Biochemist: This site on the NIPSNAP protein mixes exposed nonpolar side chains with acids and bases, across both helices and loops. How does a nanobody cover the greasy parts without stranding the charges?

The target sequence: MGRVVSVHEYELRPGVEPADFERALGDAERRGLFDLPGLSEHHFLRGLKGARRGGYAAVWIFESREAWEKLWGPPGAPLPPSHYPPKWQVWENEILAPMLSQDPDTIRFTSYEEVRH

The starting nanobody: QLQLVESGGGLVQPGGSLRLSCEASGFTVSSVAMGWYRQAPGKQRELVAFILPSGITFYADSVKGRFTISRDNAKNTVYLQMNSLRPEDTAIYYCAALGLRGYRGGDYWGKGTPVTVSS

Structural biologist: We can compare replacements, each made on the best design so far, the template. All structures and binding outcomes here are computed predictions, not measurements. Numbering runs sequentially along each chain, without an antibody scheme.

Biochemist: In the binder's CDR3 loop, Tyr103 lies against target Leu96, Ala97, Leu100 and Phe109, with a backbone hydrogen bond to Gln102. Binder Asp107 forms a salt bridge with target Arg13. Do Tyr103Asn and Asp107Gln make a weaker binder?

Structural biologist: Yes, far weaker in the prediction, with no reliable placement on the target. Losing the ring, the charge or both could be responsible.

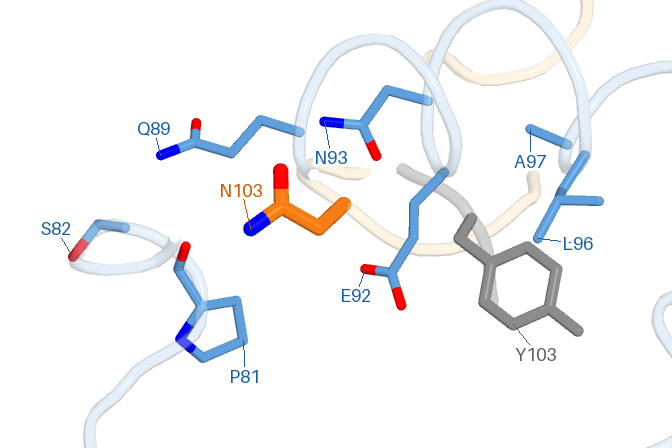
Tyr103Asn overlaid on the template's pose near target Leu96 and Ala97, with the old side chain gray, the new one orange and target residues blue. Throughout, dashed lines are the polar contacts of just the one model drawn; the description keeps to bonds found in a majority of the models.

Biochemist: Binder Arg104 rests on target Ile107. What does Arg104Trp, with Asp107Glu at the salt bridge, do to the strength of the complex?

Structural biologist: It is predicted to weaken it greatly. No clear binding mode emerges, so the contacts cannot separate the replacements.

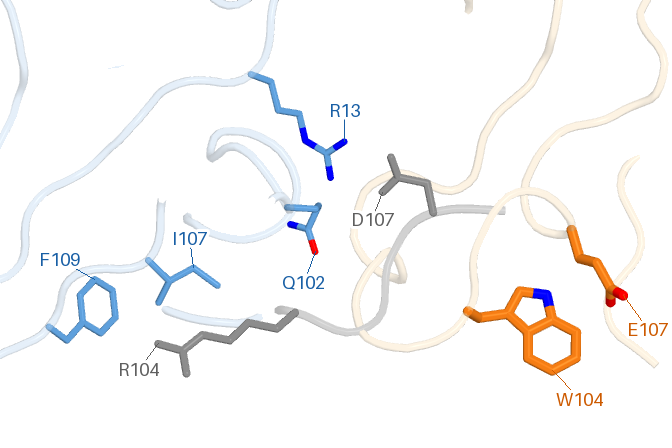
Arg104Trp and Asp107Glu overlaid on the template's pose near target Arg13 and Ile107.

Biochemist: Is binding lost with Asp107Glu alone, opposite target Arg13?

Structural biologist: Yes, predicted binding declines sharply, and the placement is uncertain. Glutamate keeps the charge but adds a methylene, so the salt bridge probably depends on aspartate's shorter reach.

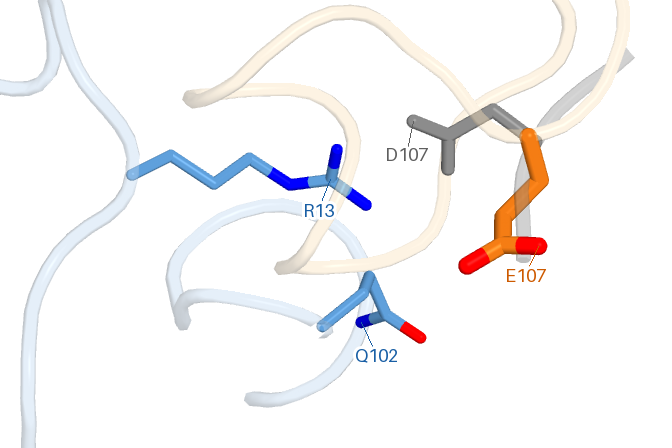
Asp107Glu overlaid on the template's pose near target Arg13 and Gln102.

Biochemist: What about Asp107Trp at that same salt bridge? Worth it?

Structural biologist: Probably not; binding is predicted to fall steeply, with no trustworthy pose. A bulky neutral ring presumably cannot stand in for a compact carboxylate. The starting design remains the template.

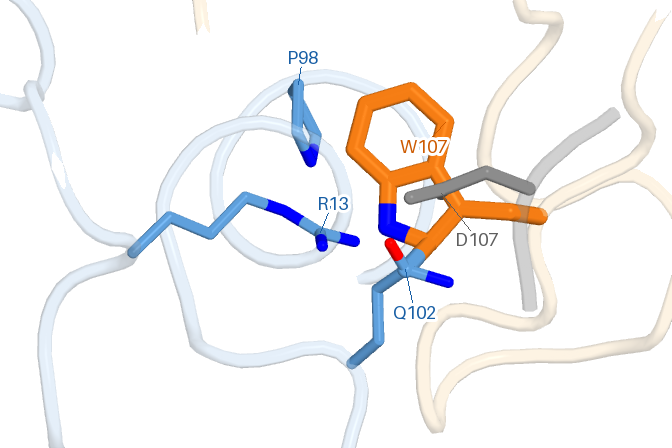
Asp107Trp with target Arg13, Pro98 and Gln102.

Biochemist: In CDR2, binder Ile56 touches target Asp27. Does Ile56Leu make a weaker binder?

Structural biologist: No, a stronger one is predicted. Leucine keeps that contact and also reaches target Arg23. Moving the branch away from the backbone may fit this helix face better. This candidate becomes the template.

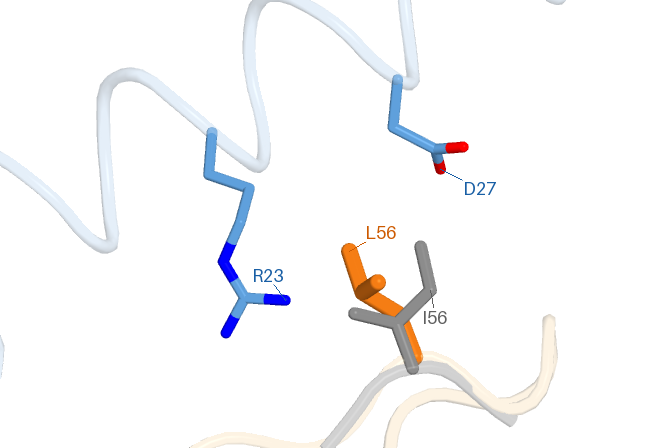
Ile56Leu with target Arg23 and Asp27.

Biochemist: Binder Phe58 sits against target Asp20 and Arg23. Binder Tyr103 now meets target Glu92, Leu96, Leu100 and Phe109, with backbone hydrogen bonds to Asn93 and Gln102. What do Phe58Asp and Tyr103Ile do to the complex?

Structural biologist: They weaken it severely in the prediction, leaving no dependable pose. An acid beside target Asp20 may be repelled, though the loss of either ring could also matter.

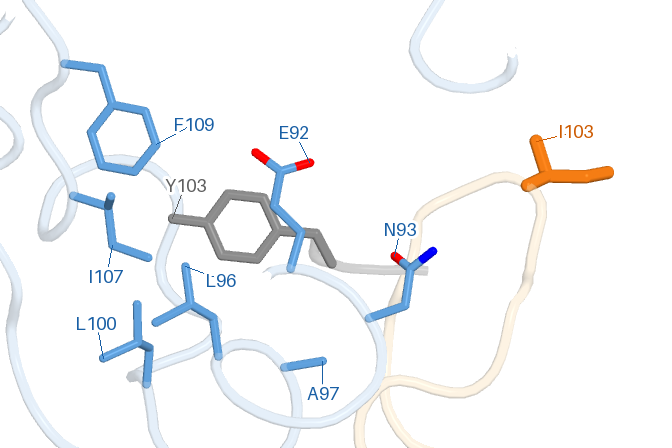
Tyr103Ile overlaid on the template's pose near target Glu92, Leu96, Leu100 and Phe109.

Biochemist: Binder Pro53 touches target Glu94, and binder Arg104 touches target Ile107. Is binding lost with Pro53Lys and Arg104Tyr?

Structural biologist: Yes, predicted binding declines. The lysine makes a salt bridge with target Glu94, and the tyrosine meets target Pro104. However, binder Phe50 leaves target Pro98, and binder Tyr103 loses its bond to target Asn93. The new charge pair apparently does not repay the disruption.

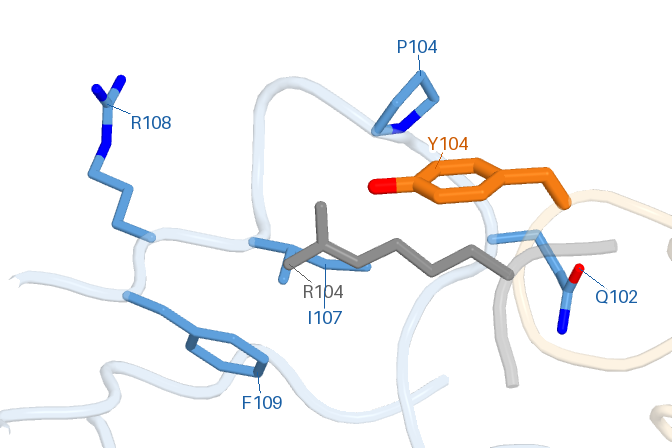
Arg104Tyr with target Pro104, Ile107 and Phe109.

Biochemist: Suppose Pro53Lys, beside target Glu94, comes with Tyr103Arg, where the ring covers target Leu96, Leu100 and Phe109. Worth it?

Structural biologist: Probably not; binding is expected to fall. The nanobody adopts a different pose, with the lysine touching target Glu94 and sharing a backbone hydrogen bond with it. The arginine finds no lasting partner, perhaps because its charge suits that nonpolar patch poorly.

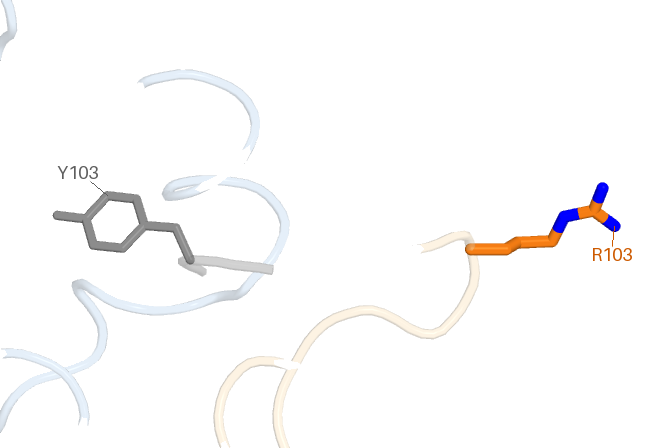
Tyr103Arg, with the template overlaid on the candidate's pose.

Biochemist: Binder Leu52 lies on target Pro98. Does Leu52Arg, with Arg104Tyr beside target Ile107, make a weaker binder?

Structural biologist: Yes, much weaker by prediction, with no convincing placement. Arg104Tyr allows a pose in its other pairing, so I suspect the charge brought against the target's proline ring.

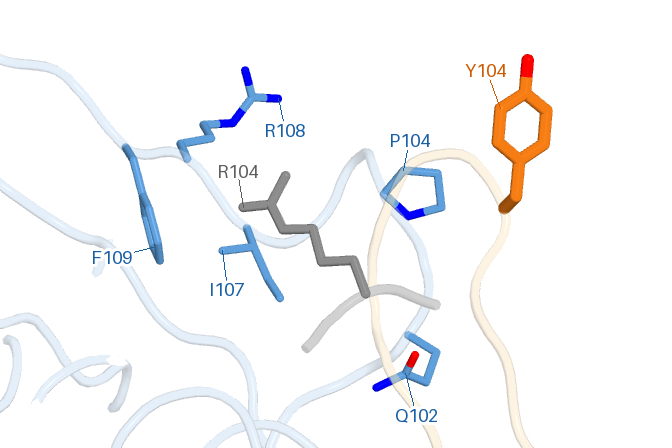
Arg104Tyr overlaid on the template's pose near target Pro104 and Ile107.

Biochemist: Binder Gly99 only grazes target Arg13 and Ala97, while binder Asp107 pairs with that arginine. What do Gly99Tyr and Asp107Gln do to binding strength?

Structural biologist: They are predicted to reduce it. In a shifted pose, the tyrosine meets target Ala97 and Pro104, the glutamine rests on target Arg13, and binder Leu98 gains a backbone hydrogen bond with that arginine. Binder Phe50 loses target Pro98, and binder Tyr103 loses target Glu92 and Asn93. The added contacts probably cannot offset these losses and the missing salt bridge.

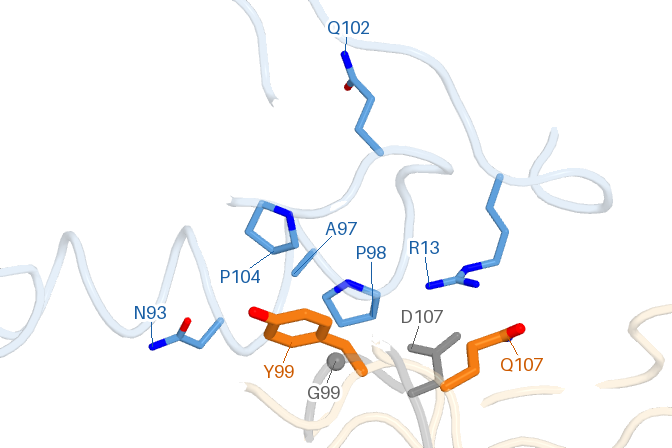
Gly99Tyr and Asp107Gln with target Arg13, Ala97 and Pro104.

Biochemist: Binder Gly106 has a backbone hydrogen bond with target Gln102. Is binding lost with Gly106Arg plus Tyr103Leu, over the target's Leu96 and Phe109 patch?

Structural biologist: No, a gain is predicted. The leucine retains target Glu92, Leu96 and Phe109, though not the tyrosine's backbone bonds, and binder Phe50 leaves target Pro98. The arginine merely brushes target Gln102, but binder Gly105 and Asp107 gain hydrogen bonds to it. The loop may settle better, though neither replacement can be credited alone. Both enter the template.

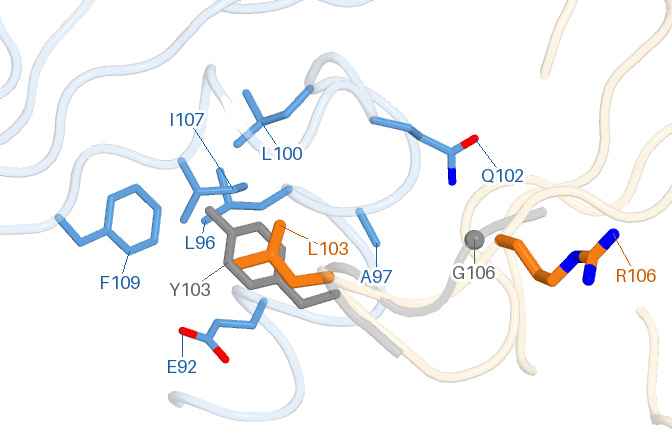
Tyr103Leu and Gly106Arg with target Glu92, Leu96, Gln102 and Phe109.

Biochemist: Binder Gly102 skims target Asn93 and Ala97, and binder Arg104 now hardly reaches target Ile107. Are Gly102His and Arg104Phe worth it?

Structural biologist: Probably not; predicted binding drops. The histidine only brushes target Asn93, and the phenylalanine has no stable contact. Binder Leu103 leaves target Leu96 and Phe109, and binder Gly105 loses its bond to target Gln102. The rings seem to displace the loop without adding anything.

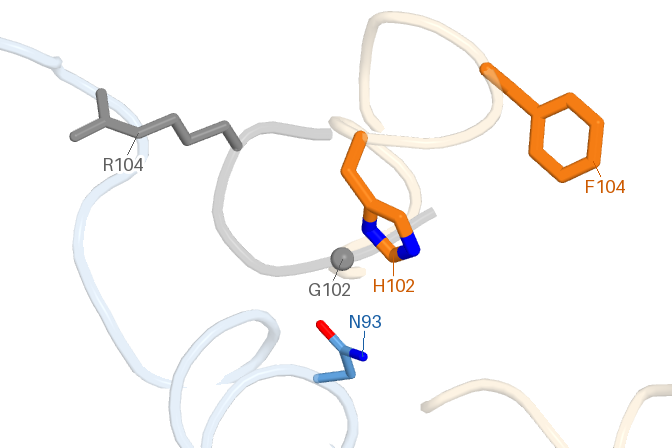
Gly102His and Arg104Phe with target Asn93, the template overlaid on the candidate's pose.

Biochemist: Binder Phe58 contacts target Asp20, Arg23 and Met99, and binder Gly105 has that backbone bond to target Gln102. Do Phe58His and Gly105Gln make a weaker binder?

Structural biologist: Yes, the predicted loss is large, and the pose is unresolved. Histidine may be too small and polar, or the loop may need glycine's flexibility.

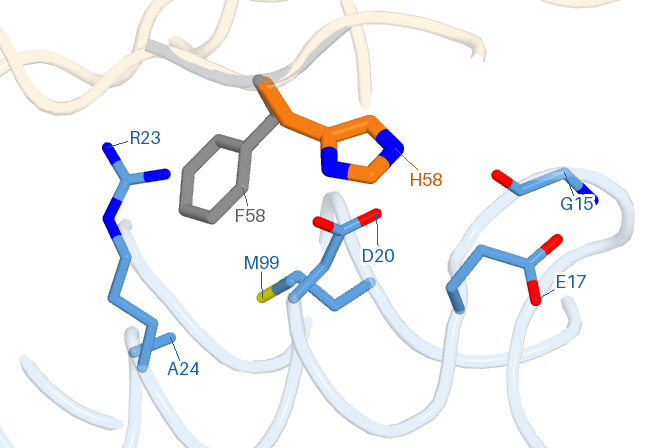
Phe58His overlaid on the template's pose near target Asp20, Arg23 and Met99.

Biochemist: Binder Ser31, in CDR1, has no persistent contact, and binder Arg104 just grazes target Ile107. What do Ser31Asp and Arg104Pro do to the complex?

Structural biologist: They are predicted to strengthen it, though neither new residue holds onto the target. Binder Arg101 gains a salt bridge to target Glu92 and a hydrogen bond to Asn93, and binder Leu52 reaches target Met99. Binder Leu103 gives up target Leu96 and Phe109, and binder Gly105 its bond to target Gln102. Proline may reshape CDR3, but the aspartate could contribute too. Both join the template.

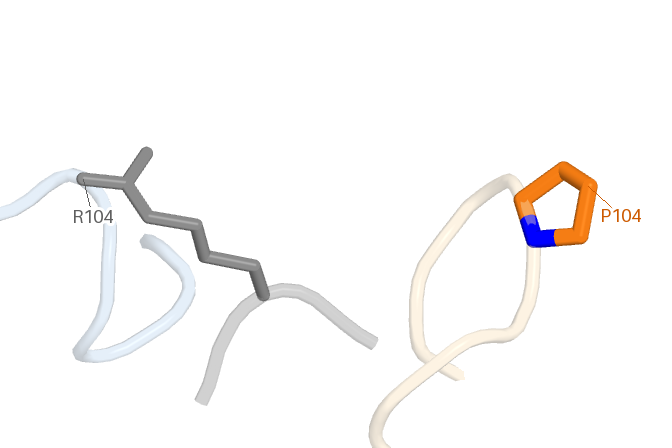
Arg104Pro, with the template overlaid on the candidate's pose.

Biochemist: Binder Leu98 rests on target Arg13 and Pro98. Binder Arg106, though near that positive Arg13, now hydrogen-bonds to the target backbone at Ala97, Leu100 and Ser101 and lies along Gln102 and Asp103. Is binding lost with Leu98Asp and Arg106Met?

Structural biologist: Yes, predicted binding falls heavily, with no credible pose. Aspartate removes nonpolar surface and methionine cannot donate those hydrogen bonds; either might explain it.

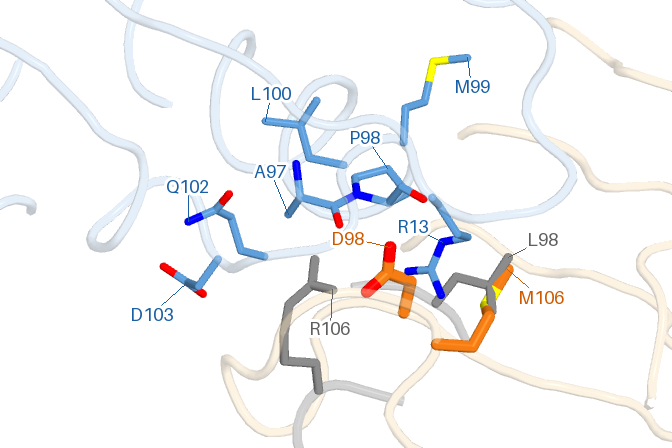
Leu98Asp and Arg106Met overlaid on the template's pose near target Arg13, Pro98 and Gln102.

Biochemist: Binder Arg101 forms salt bridges with target Glu92, Asp103 and Asp105, bonds to Asn93 and touches Pro104. Is Arg101Phe worth it, alongside Phe58Tyr against target Asp20, Arg23 and Met99?

Structural biologist: Probably not; a large drop is predicted, and the placement is doubtful. Leaving that acidic cluster without its positive partner is a plausible cause, as is the added hydroxyl.

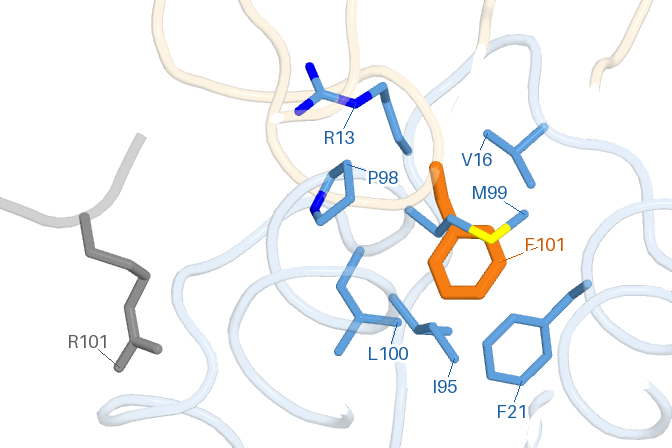
Arg101Phe overlaid on the template's pose, with target Arg13, Pro98, Met99 and Leu100.

Biochemist: Does Phe58Trp at that same spot make a weaker binder, together with Arg106Glu where the arginine bonds to the target backbone?

Structural biologist: Yes, far weaker as modelled, with no settled pose. Tryptophan may be too bulky, and a carboxylate cannot donate hydrogen bonds to backbone carbonyls and may repel target Asp103.

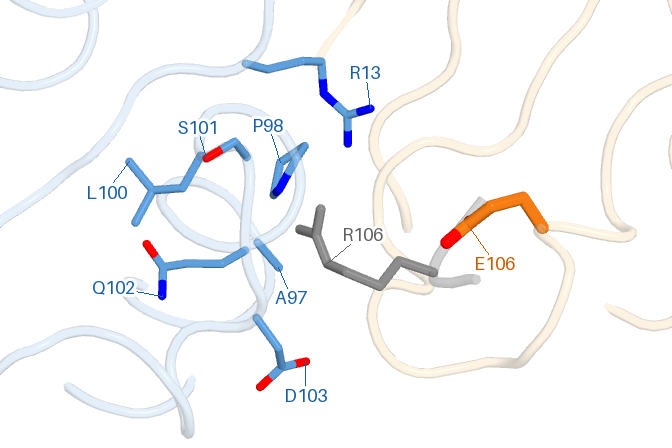
Arg106Glu overlaid on the template's pose near target Ala97, Leu100, Ser101 and Asp103.

Biochemist: Binder Gly99 lightly touches target Arg13, Ala97 and Pro98. What does Gly99Gln do to the complex when paired with Phe58Tyr, by target Asp20, Arg23 and Met99?

Structural biologist: The pair is predicted to weaken it greatly, and no reliable arrangement emerges. Both candidates with Phe58Tyr fare badly, which casts suspicion on the hydroxyl, but the glutamine could also crowd the interface.

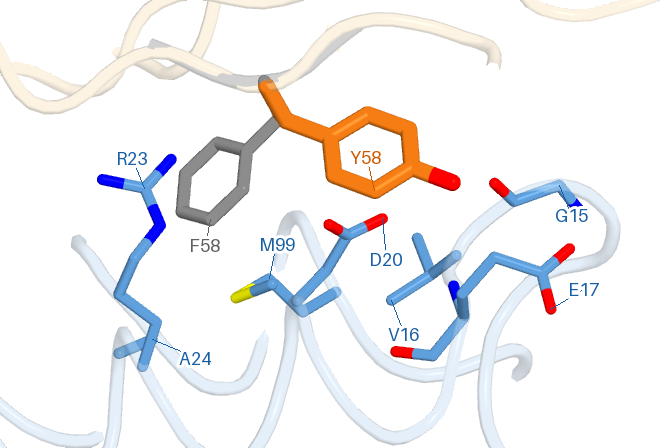
Phe58Tyr overlaid on the template's pose near target Asp20, Arg23 and Met99.

Biochemist: Which design comes out best overall?

Structural biologist: The one carrying Ser31Asp, Ile56Leu, Tyr103Leu, Arg104Pro and Gly106Arg. It is predicted to bind far better than the start, with a confidently modelled interface.

Its sequence: QLQLVESGGGLVQPGGSLRLSCEASGFTVSDVAMGWYRQAPGKQRELVAFILPSGLTFYADSVKGRFTISRDNAKNTVYLQMNSLRPEDTAIYYCAALGLRGLPGRDYWGKGTPVTVSS

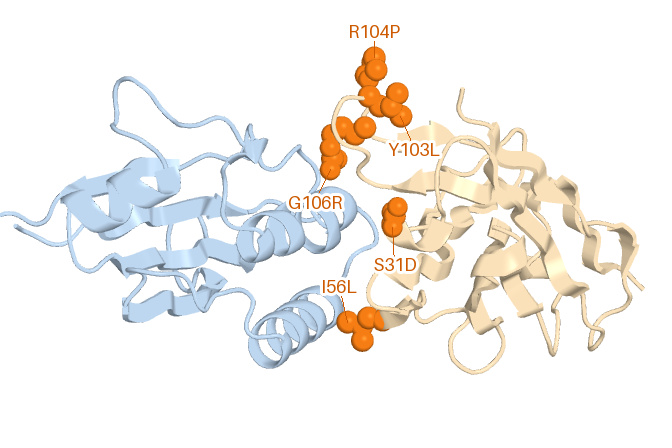
The final complex, with the target pale blue, the binder pale orange and side chains that differ from the start as orange spheres.

Biochemist: So what does this target want from a binder?

Structural biologist: The predictions favor nonpolar cover for target Pro98 and Met99, supplied by binder Ala33, Phe50, Leu52, Phe58 and Leu98. Alongside, they favor binder Leu56 against target Asp27, binder Pro53 against target Glu94, and a backbone hydrogen bond between binder Thr57 and target Arg23.

In CDR3 they favor well-placed charges: the short Asp107 for target Arg13, Arg101 for target Glu92, Asp103 and Asp105, and Arg106 for the target backbone. Binder Leu103 and Pro104 may serve mainly to shape that loop.

The clearest thing to avoid is replacing binder Asp107, even with glutamate. On the less certain evidence of paired replacements, the predictions also disfavor altering binder Phe58, putting charges at 52 or 98, placing aromatic rings at 104, enlarging the glycines at 99, 102 or 105, and removing the arginines at 101 and 106.